# Editing a nanobody against a cyanobacterial carrier domain

The target is a carrier domain-containing protein from Cyanobacteriota: MKIQNQTTESNTNASSITTEDIQAWLVSYLAELLEISPEKIDVKVNFDRYGLDSSAAISLLSDLSVYIGCDIDPDSLYHYPTIERLTRYLGELEEITL

The starting nanobody, numbered sequentially along its chain, is: QVQLQESGGGLVQAGGSLRLSCAASGSTSSILHAGWYRQAPGKQREFVAISRLIRAEYAGSVKGRFTISRDNAKNTVYLQMNSLEPEDTAVYYCNVQLKYTEYWGQGTQVTVSA

A model of the two together, with the target as the first chain:
């Protein structure tokens, strides 16, 4: 996956999103999806160990792309299968700067 | 430092409507969840509604009458309150999570007269 020129309007008007912001978002999202406390989410555990099926994965990436303001390749969870790895990848891609 | 600005409270007759707003400022982080709680005189604070990342949830007593929504670009959460009843009279408090920290507003009074 790569994050390409996805959202071209209003990007310069948004606050910068940090890796900490993305990680907190993903922890909160997964906790809500699984109906458990955010403190029980381990950012180093593979998404599939949490039972995230392909429908939920698609929804997660769609919602995440709205949050960060750019499209995310649907295959991203194969390449970055933990919150930690996905967050690091997305946070280091300057093209998603809003 | 994060500040929550609540507005929209006031006095309304039974059957009327109000829209509460709670805007978070002083942080670049987006709202992860935001909700409303209320406290009537002599009672404990009780849950009213919450907007999480996937879904919203409501207390049974307000379901169908209240709608929570938010505008993430403005870091603002709203509570549309319709068909208000005297029993809805309370101080309404905004609760917002930014990143790993929760913040509380100072409250806004809603008074519903018969």
């Amino acid at each position: 996956m790569k994050i390409q020129n996805q959202t071209t309007e209003s990007n310069t008007n948004a606050s910068s999103i940090t890796t900490e912001d993305i990680q907190a978002w993903l922890v909160s999202y997964l906790a809500e999806l699984l109906e458990i406390s955010p403190e029980k989410i381990d950012v180093k555990v593979n998404f599939d160990r949490y039972g995230l099926d392909s429908s939920a994965a698609i929804s997660l990436l769609s919602d995440l792309s709205v949050y960060i303001g750019c499209d995310i390749d649907p295959d991203s969870l194969y390449h970055y299968p933990t919150i930690e790895r996905l967050t690091r990848y997305l946070g280091e891609l300057e093209e998603i700067t809003l | 430092q994060v500040q929550l600005q609540e507005s929209g409270g006031g006095l309304v007759q039974a059957g009327g409507s109000l829209r509460l707003s709670c805007a978070a400022s002083g942080s670049t982080s987006s709202i992860l969840h935001a909700g409303w709680y209320r406290q009537a005189p002599g009672k404990q604070r009780e849950f009213v509604a919450i907007s999480r990342l996937i879904r919203a949830e409501y207390a049974g007593s307000v379901k169908g009458r209240f709608t929570i929504s938010r505008d993430n670009a403005k870091n603002t959460v709203y509570l549309q309150m319709n068909s208000l009843e005297p029993e809805d009279t309370a101080v309404y408090y905004c609760n917002v999570q930014l990143k790993y920290t929760e913040y509380w507003g100072q409250g806004t009074q809603v008074t519903v007269s018969a």

All structures and binding changes described here are computational predictions, not experimental observations.

Variant 1. Changing the binder's S to D at position 29 and L to H at position 32 gives a large predicted loss. In the starting design, our first baseline, S29 hydrogen-bonds to target D21 and L32 rests against target A24, W25 and S28. No reliable complex emerges for the variant. Aspartate may repel D21, and histidine may be too polar to replace leucine.

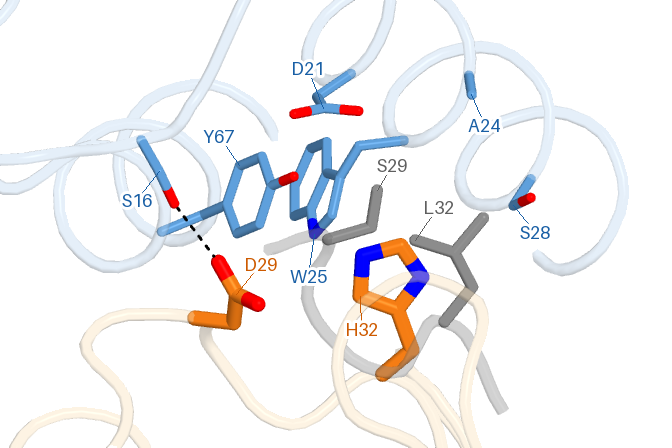
Binder edits S to D at 29 and L to H at 32 near target D21 and W25, with old side chains gray, new ones orange and target residues blue. In every panel, a dashed line is a polar contact in that particular model; the discussion ignores those that don't recur across predictions.

Variant 2. T to V at position 28, S to T at position 29 and I to L at position 54 bring a large predicted loss. The original residues meet target S15, D21 and the Y29/E32/L33 patch, respectively. The edits look conservative, yet the binder's placement becomes uncertain, leaving no contacts to explain why.

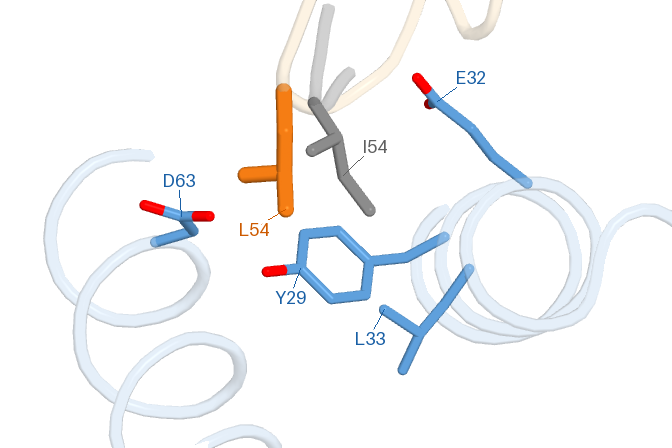
I to L at 54, overlaid on the baseline pose near target Y29, E32 and L33.

Variant 3. With S to R at position 30, L to F at position 32 and Y to I at position 100, the predicted loss is large. In the baseline, S30 touches target Y67, while L32 and Y100 both meet target A24. Bulkier residues at 30 and 32 may crowd the interface, though there is no dependable structure to check.

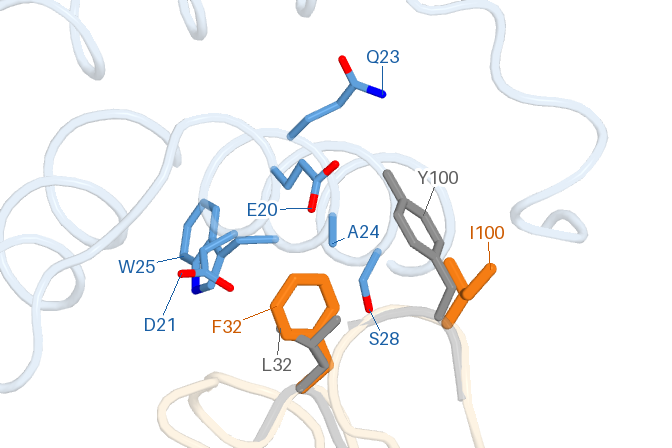
L to F at 32 and Y to I at 100, overlaid on the baseline pose near target A24 and W25.

Variant 4. The edits are L to F at position 32, R to K at position 52 and K to D at position 99, and a large predicted loss follows. Baseline R52 touches target E32, and K99 forms salt bridges with target E20 and D21. The new arrangement is unresolved, but an acid facing those two acids is a plausible liability, as is the bulkier F32.

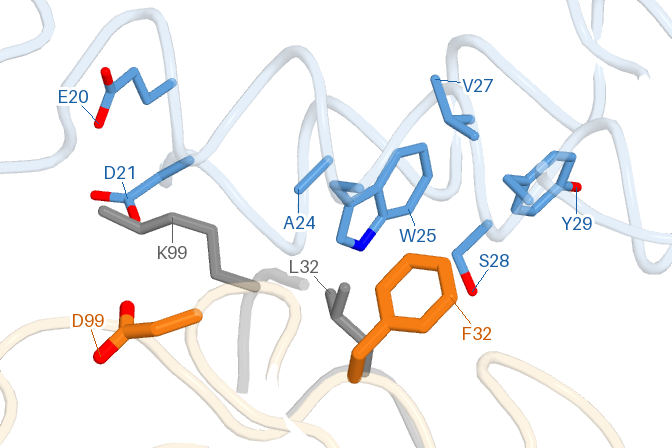
K to D at 99 and L to F at 32, overlaid on the baseline pose near target E20, D21 and W25.

Variant 5. Pairing S to V at position 29 with L to R at position 53 produces a large predicted loss. The binder has no convincing placement. Valine cannot keep serine's hydrogen bond to target D21, and arginine would put a charge where leucine lies against target W25, S28 and Y29, a largely aromatic surface.

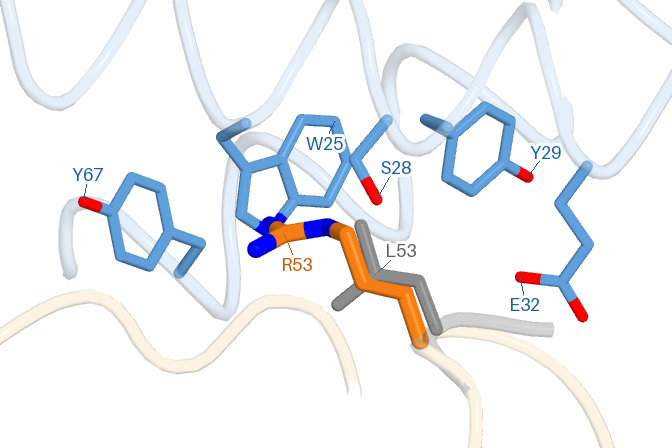
L to R at 53, overlaid on the baseline pose near target W25, S28 and Y29.

Variant 6. R to G at position 52 and A to T at position 56 yield a predicted gain, and both enter the baseline. G52 only grazes target E32, which arginine leaned on, and position 56 has no steady contact before or after. Binder R55 now settles against E32, and Y100 against target V27. Glycine may give its neighbors room, but neither edit is tested alone.

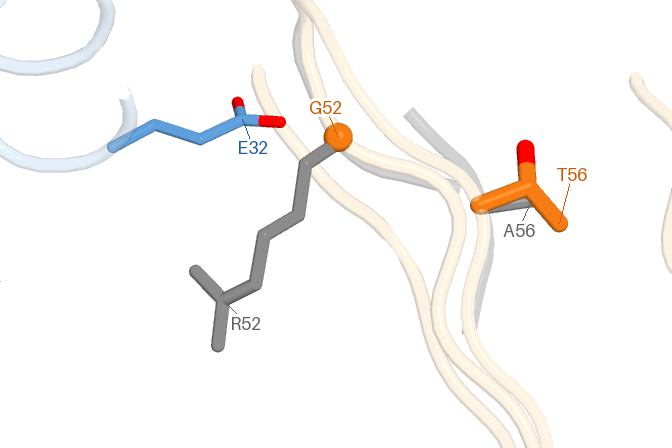
R to G at 52 and A to T at 56, shown with target E32.

Variant 7. H to R at position 33 and L to M at position 53 give a predicted gain and are carried forward. Histidine hardly reached target S28, whereas the longer, positive arginine forms a salt bridge with target E32. Methionine keeps leucine's contacts. Binder Q97 gains a hydrogen bond to S28, although L32 and R55 lose some packing. The new charge pair is a plausible contributor to the gain.

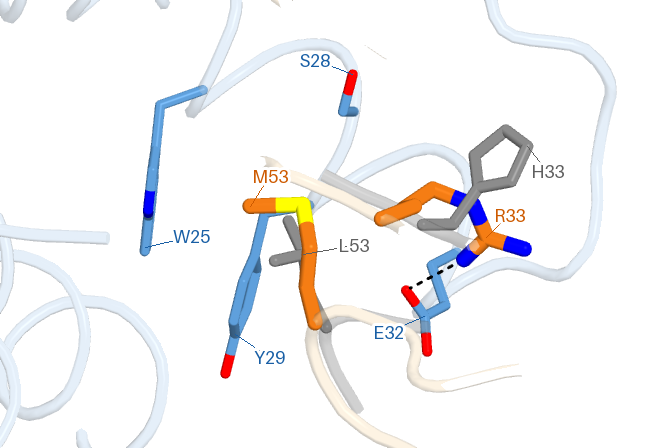
H to R at 33 and L to M at 53 beside target W25, S28, Y29 and E32.

Variant 8. Combining S to K at position 29, R to Y at position 55 and T to D at position 101 causes a large predicted loss. Baseline R55 hydrogen-bonds with target E32 and forms a salt bridge with target E35, while T101 has no steady partner. No trustworthy pose results. Removing arginine from beside these acids may be part of the problem.

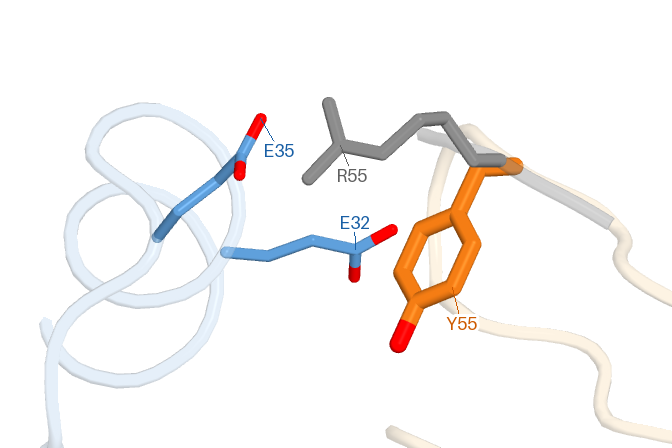
R to Y at 55, overlaid on the baseline pose near target E32 and E35.

Variant 9. S to K at position 29 and R to Y at position 55, with position 101 unchanged, also give a large predicted loss. The complex is again uncertain, so this pair is enough to disrupt it. Either lysine fits poorly near target D21, tyrosine cannot stand in for arginine, or the two are incompatible.

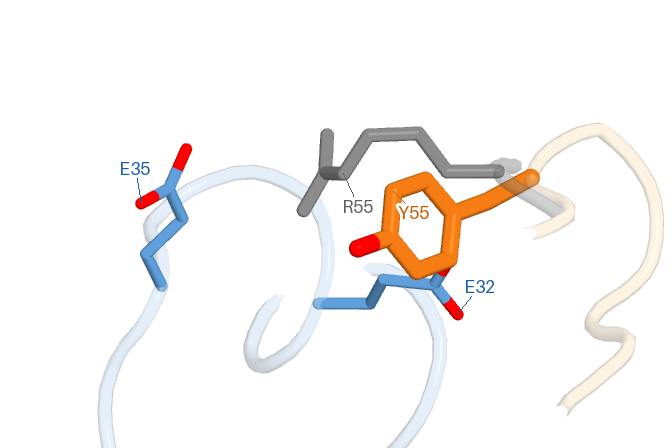
Target E32 and E35 with R to Y at binder position 55, superimposed on the baseline pose.

Variant 10. S to K at position 29, K to S at position 99 and Y to A at position 100 deliver a predicted gain, and all join the baseline. K29 replaces serine's hydrogen bond to target D21 with a salt bridge and also hydrogen-bonds to the backbone of target S16. Position 99 trades its salt bridge to target E20 for a hydrogen bond to D21. A100 gives up nearly all of tyrosine's contact with target Q23, A24 and V27, while binder L32 exchanges A24 for target Y67. Since K29 is tolerated here, Y55 is the likelier culprit in variants 8 and 9.

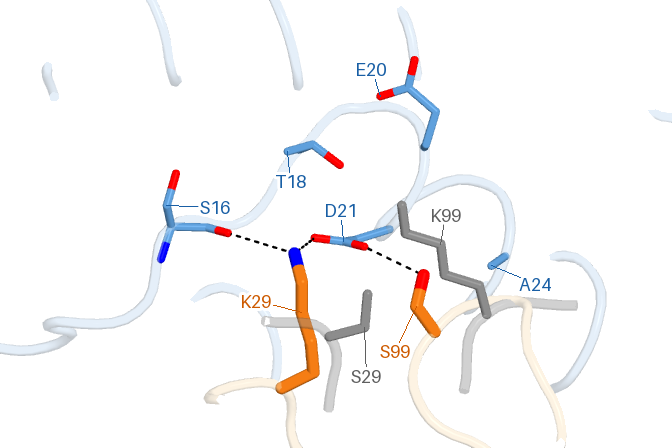
S to K at 29 and K to S at 99 near target S16, E20 and D21.

Variant 11. For R to Y at position 33, I to F at position 54 and A to R at position 100, the result is a large predicted loss. F54 keeps isoleucine's partners and R100 reaches target E20, but Y33 cannot form the salt bridge to target E32. Binder Q97 and L32 also let go of target S28 and Y67, respectively. These losses probably outweigh the added contact.

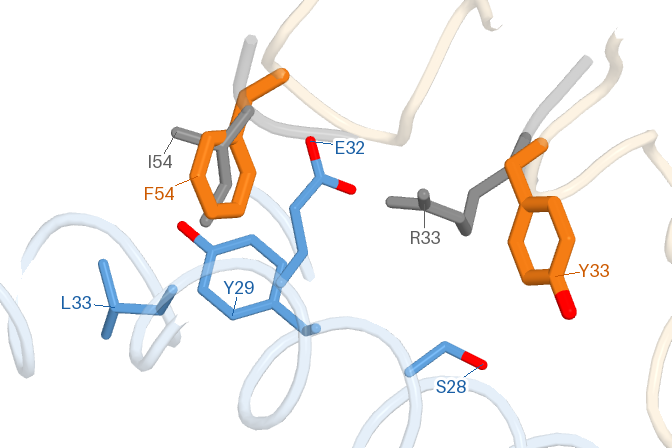
R to Y at 33 and I to F at 54 beside target S28, Y29, E32 and L33.

Variant 12. G to E at position 52 and R to Q at position 55 lead to a large predicted loss. E52 puts a negative charge close to target E32. Q55 keeps the hydrogen bond made by its backbone but lacks arginine's bridge to target E35, and binder R33 loses its bridge to E32. The loop appears electrostatically mismatched with this acidic patch.

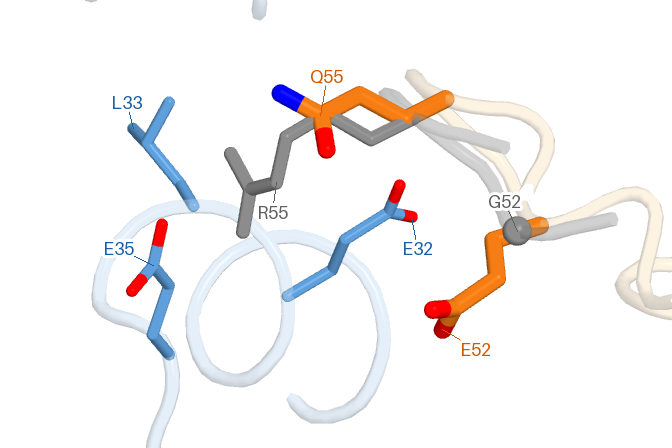
G to E at 52 and R to Q at 55 near target E32 and E35.

Variant 13. I to V at position 54 and A to L at position 100 amount to a predicted loss. Valine still meets target Y29, E32 and L33, and L100 makes fuller contact with target A24, but binder R55 loses its bridge to target E35. Being one carbon smaller than isoleucine, valine may fill its patch less well.

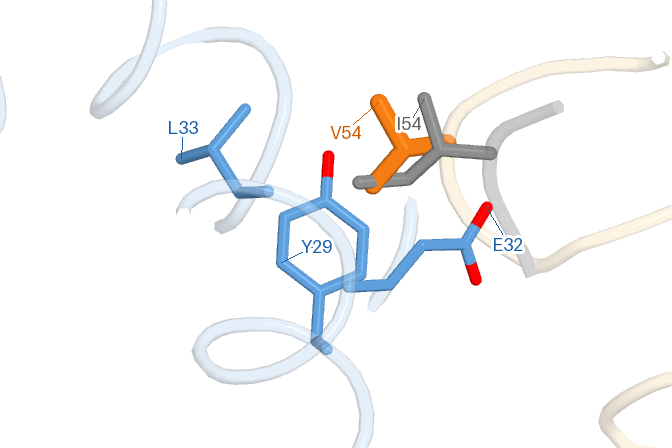
I to V at 54 against target Y29, E32 and L33.

Variant 14. After M to I at position 53 and Q to N at position 97, there is a large predicted loss. I53 retains methionine's partners, but the shorter N97 drops the hydrogen bond to target S28, and binder R33 loses its bridge to target E32. Reduced reach at 97 or branching near the backbone at 53 could be responsible.

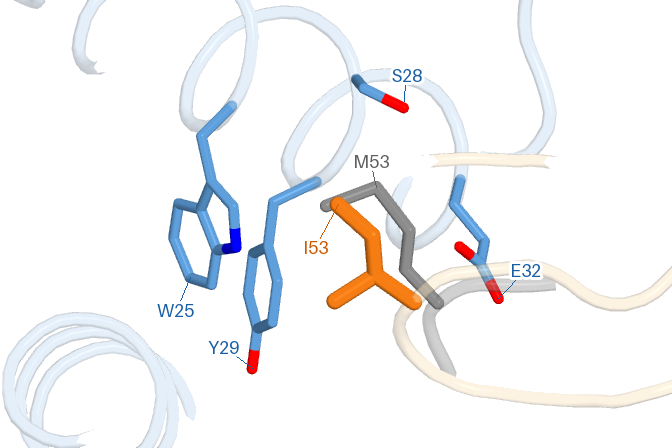
M to I at 53 beside target W25, S28, Y29 and E32.

Variant 15. I to E at position 54 with A to S at position 100 incurs a large predicted loss. No clear binding mode remains. Because A100 only brushed target A24, suspicion falls on glutamate, which would bring charge onto target Y29 and L33, next to the negative E32.

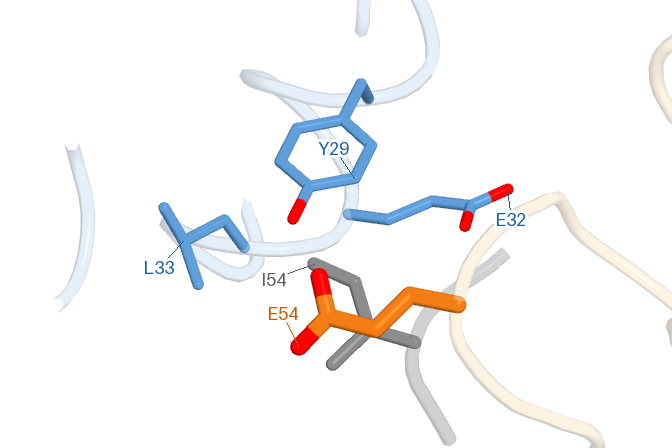
I to E at 54, shown with target Y29, E32 and L33.

Variant 16. M to G at position 53 and S to A at position 99 result in a large predicted loss. The binder cannot be placed with confidence. Glycine has no side chain to cover target W25 and Y29, and alanine lacks serine's hydroxyl for bonding to target D21, so both may contribute.

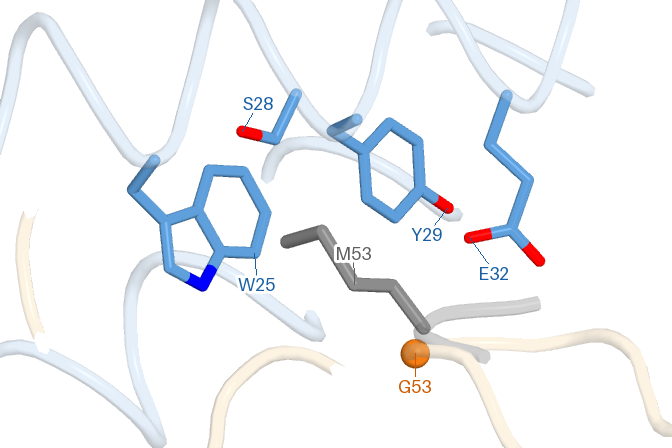
M to G at 53, overlaid on the baseline pose near target W25 and Y29.

Variant 17. L to P at position 32, R to N at position 33 and S to N at position 99 add up to a large predicted loss. The binder shifts, with P32 touching target S28 instead of W25 and Y67. The salt bridge from 33 to target E32 disappears, as do the hydrogen bonds from 97 and 99. So broad a change cannot be assigned to one edit.

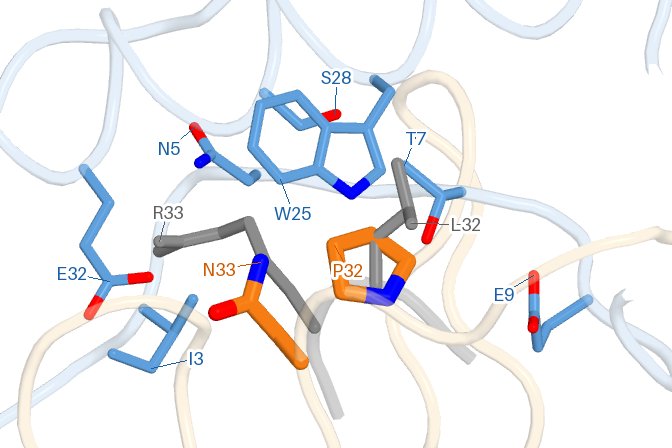
L to P at 32 and R to N at 33 with target W25, S28 and E32.

Variant 18. K to S at position 29 and M to L at position 53, both starting residues, give a predicted loss. Serine hydrogen-bonds to target D21 but lacks lysine's salt bridge and its reach to target S16. Leucine keeps methionine's partners, while binder R55 loses its bridge to target E35. The cost could lie in these missing contacts or in a subtler fit at 53.

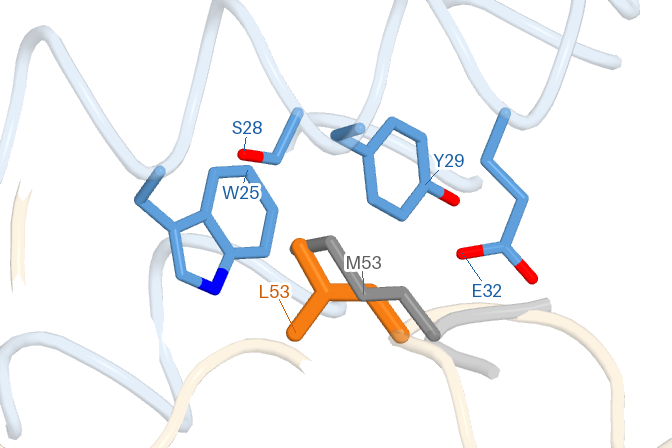
M to L at 53 against target W25, S28, Y29 and E32.

Variant 19. K to I at position 29 and L to I at position 32 leave predicted binding essentially unchanged, and the baseline stays. I32 preserves contact with target W25 and Y67. I29 rests on target D21 without lysine's polar bonds, and binder R55 loses its bridge to target E35. Neither salt bridge therefore seems indispensable, and the contacts do not show what compensates.

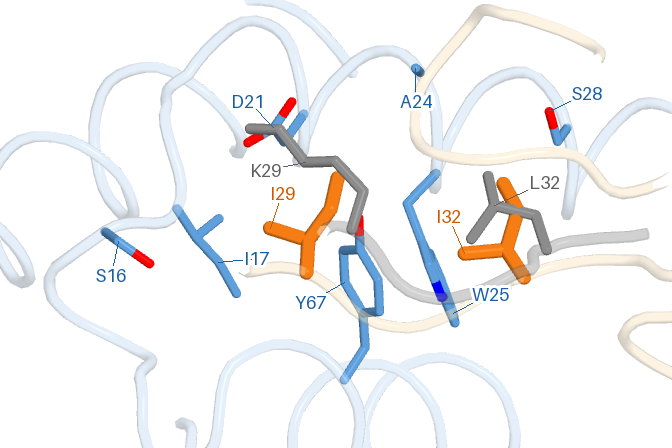
K to I at 29 and L to I at 32 near target D21, W25 and Y67.

The best design is variant 10, a large predicted gain over the start. It carries the new residues K29, R33, G52, M53, T56, S99 and A100: QVQLQESGGGLVQAGGSLRLSCAASGSTKSILRAGWYRQAPGKQREFVAISGMIRTEYAGSVKGRFTISRDNAKNTVYLQMNSLEPEDTAVYYCNVQLSATEYWGQGTQVTVSA

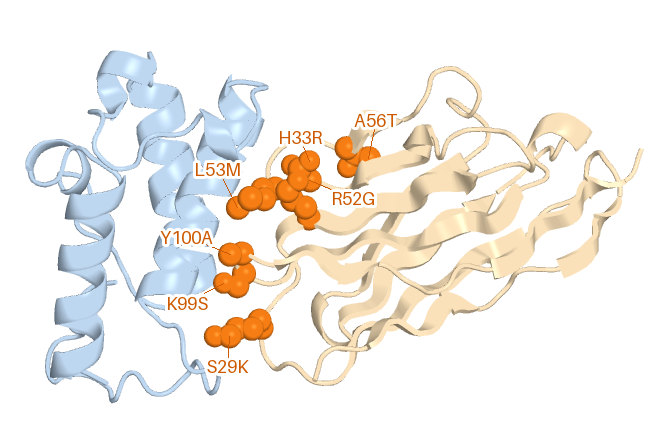
The final complex, with the target pale blue, the binder pale orange and side chains that differ from the start as orange spheres.

The predictions favor a binder that covers the target's exposed hydrophobic residues and offers positive or polar groups to the surrounding acids. The nonpolar center uses methionine at binder position 53 against target W25 and Y29, isoleucine at 54 against target Y29 and L33, and leucine or isoleucine at 32 against target W25 and Y67.

Around that center, the binder backbone at 53 to 55 hydrogen-bonds to target E32, and arginines at 33 and 55 face target E32 and E35, with a small residue at 52. Glutamine at 97 reaches target S28. Lysine at 29 and serine at 99 engage target D21, although isoleucine at 29 is tolerated alongside I32. Position 100 needs no large side chain.

The predictions disfavor designs with acids at 29, 52, 54 or 99, arginine or glycine at 53, ring-containing residues at 32, or tyrosine at 33 or 55. Even conservative swaps at 53, 54 and 97 accompany predicted losses. Because every variant combines edits, each of these preferences remains an inference.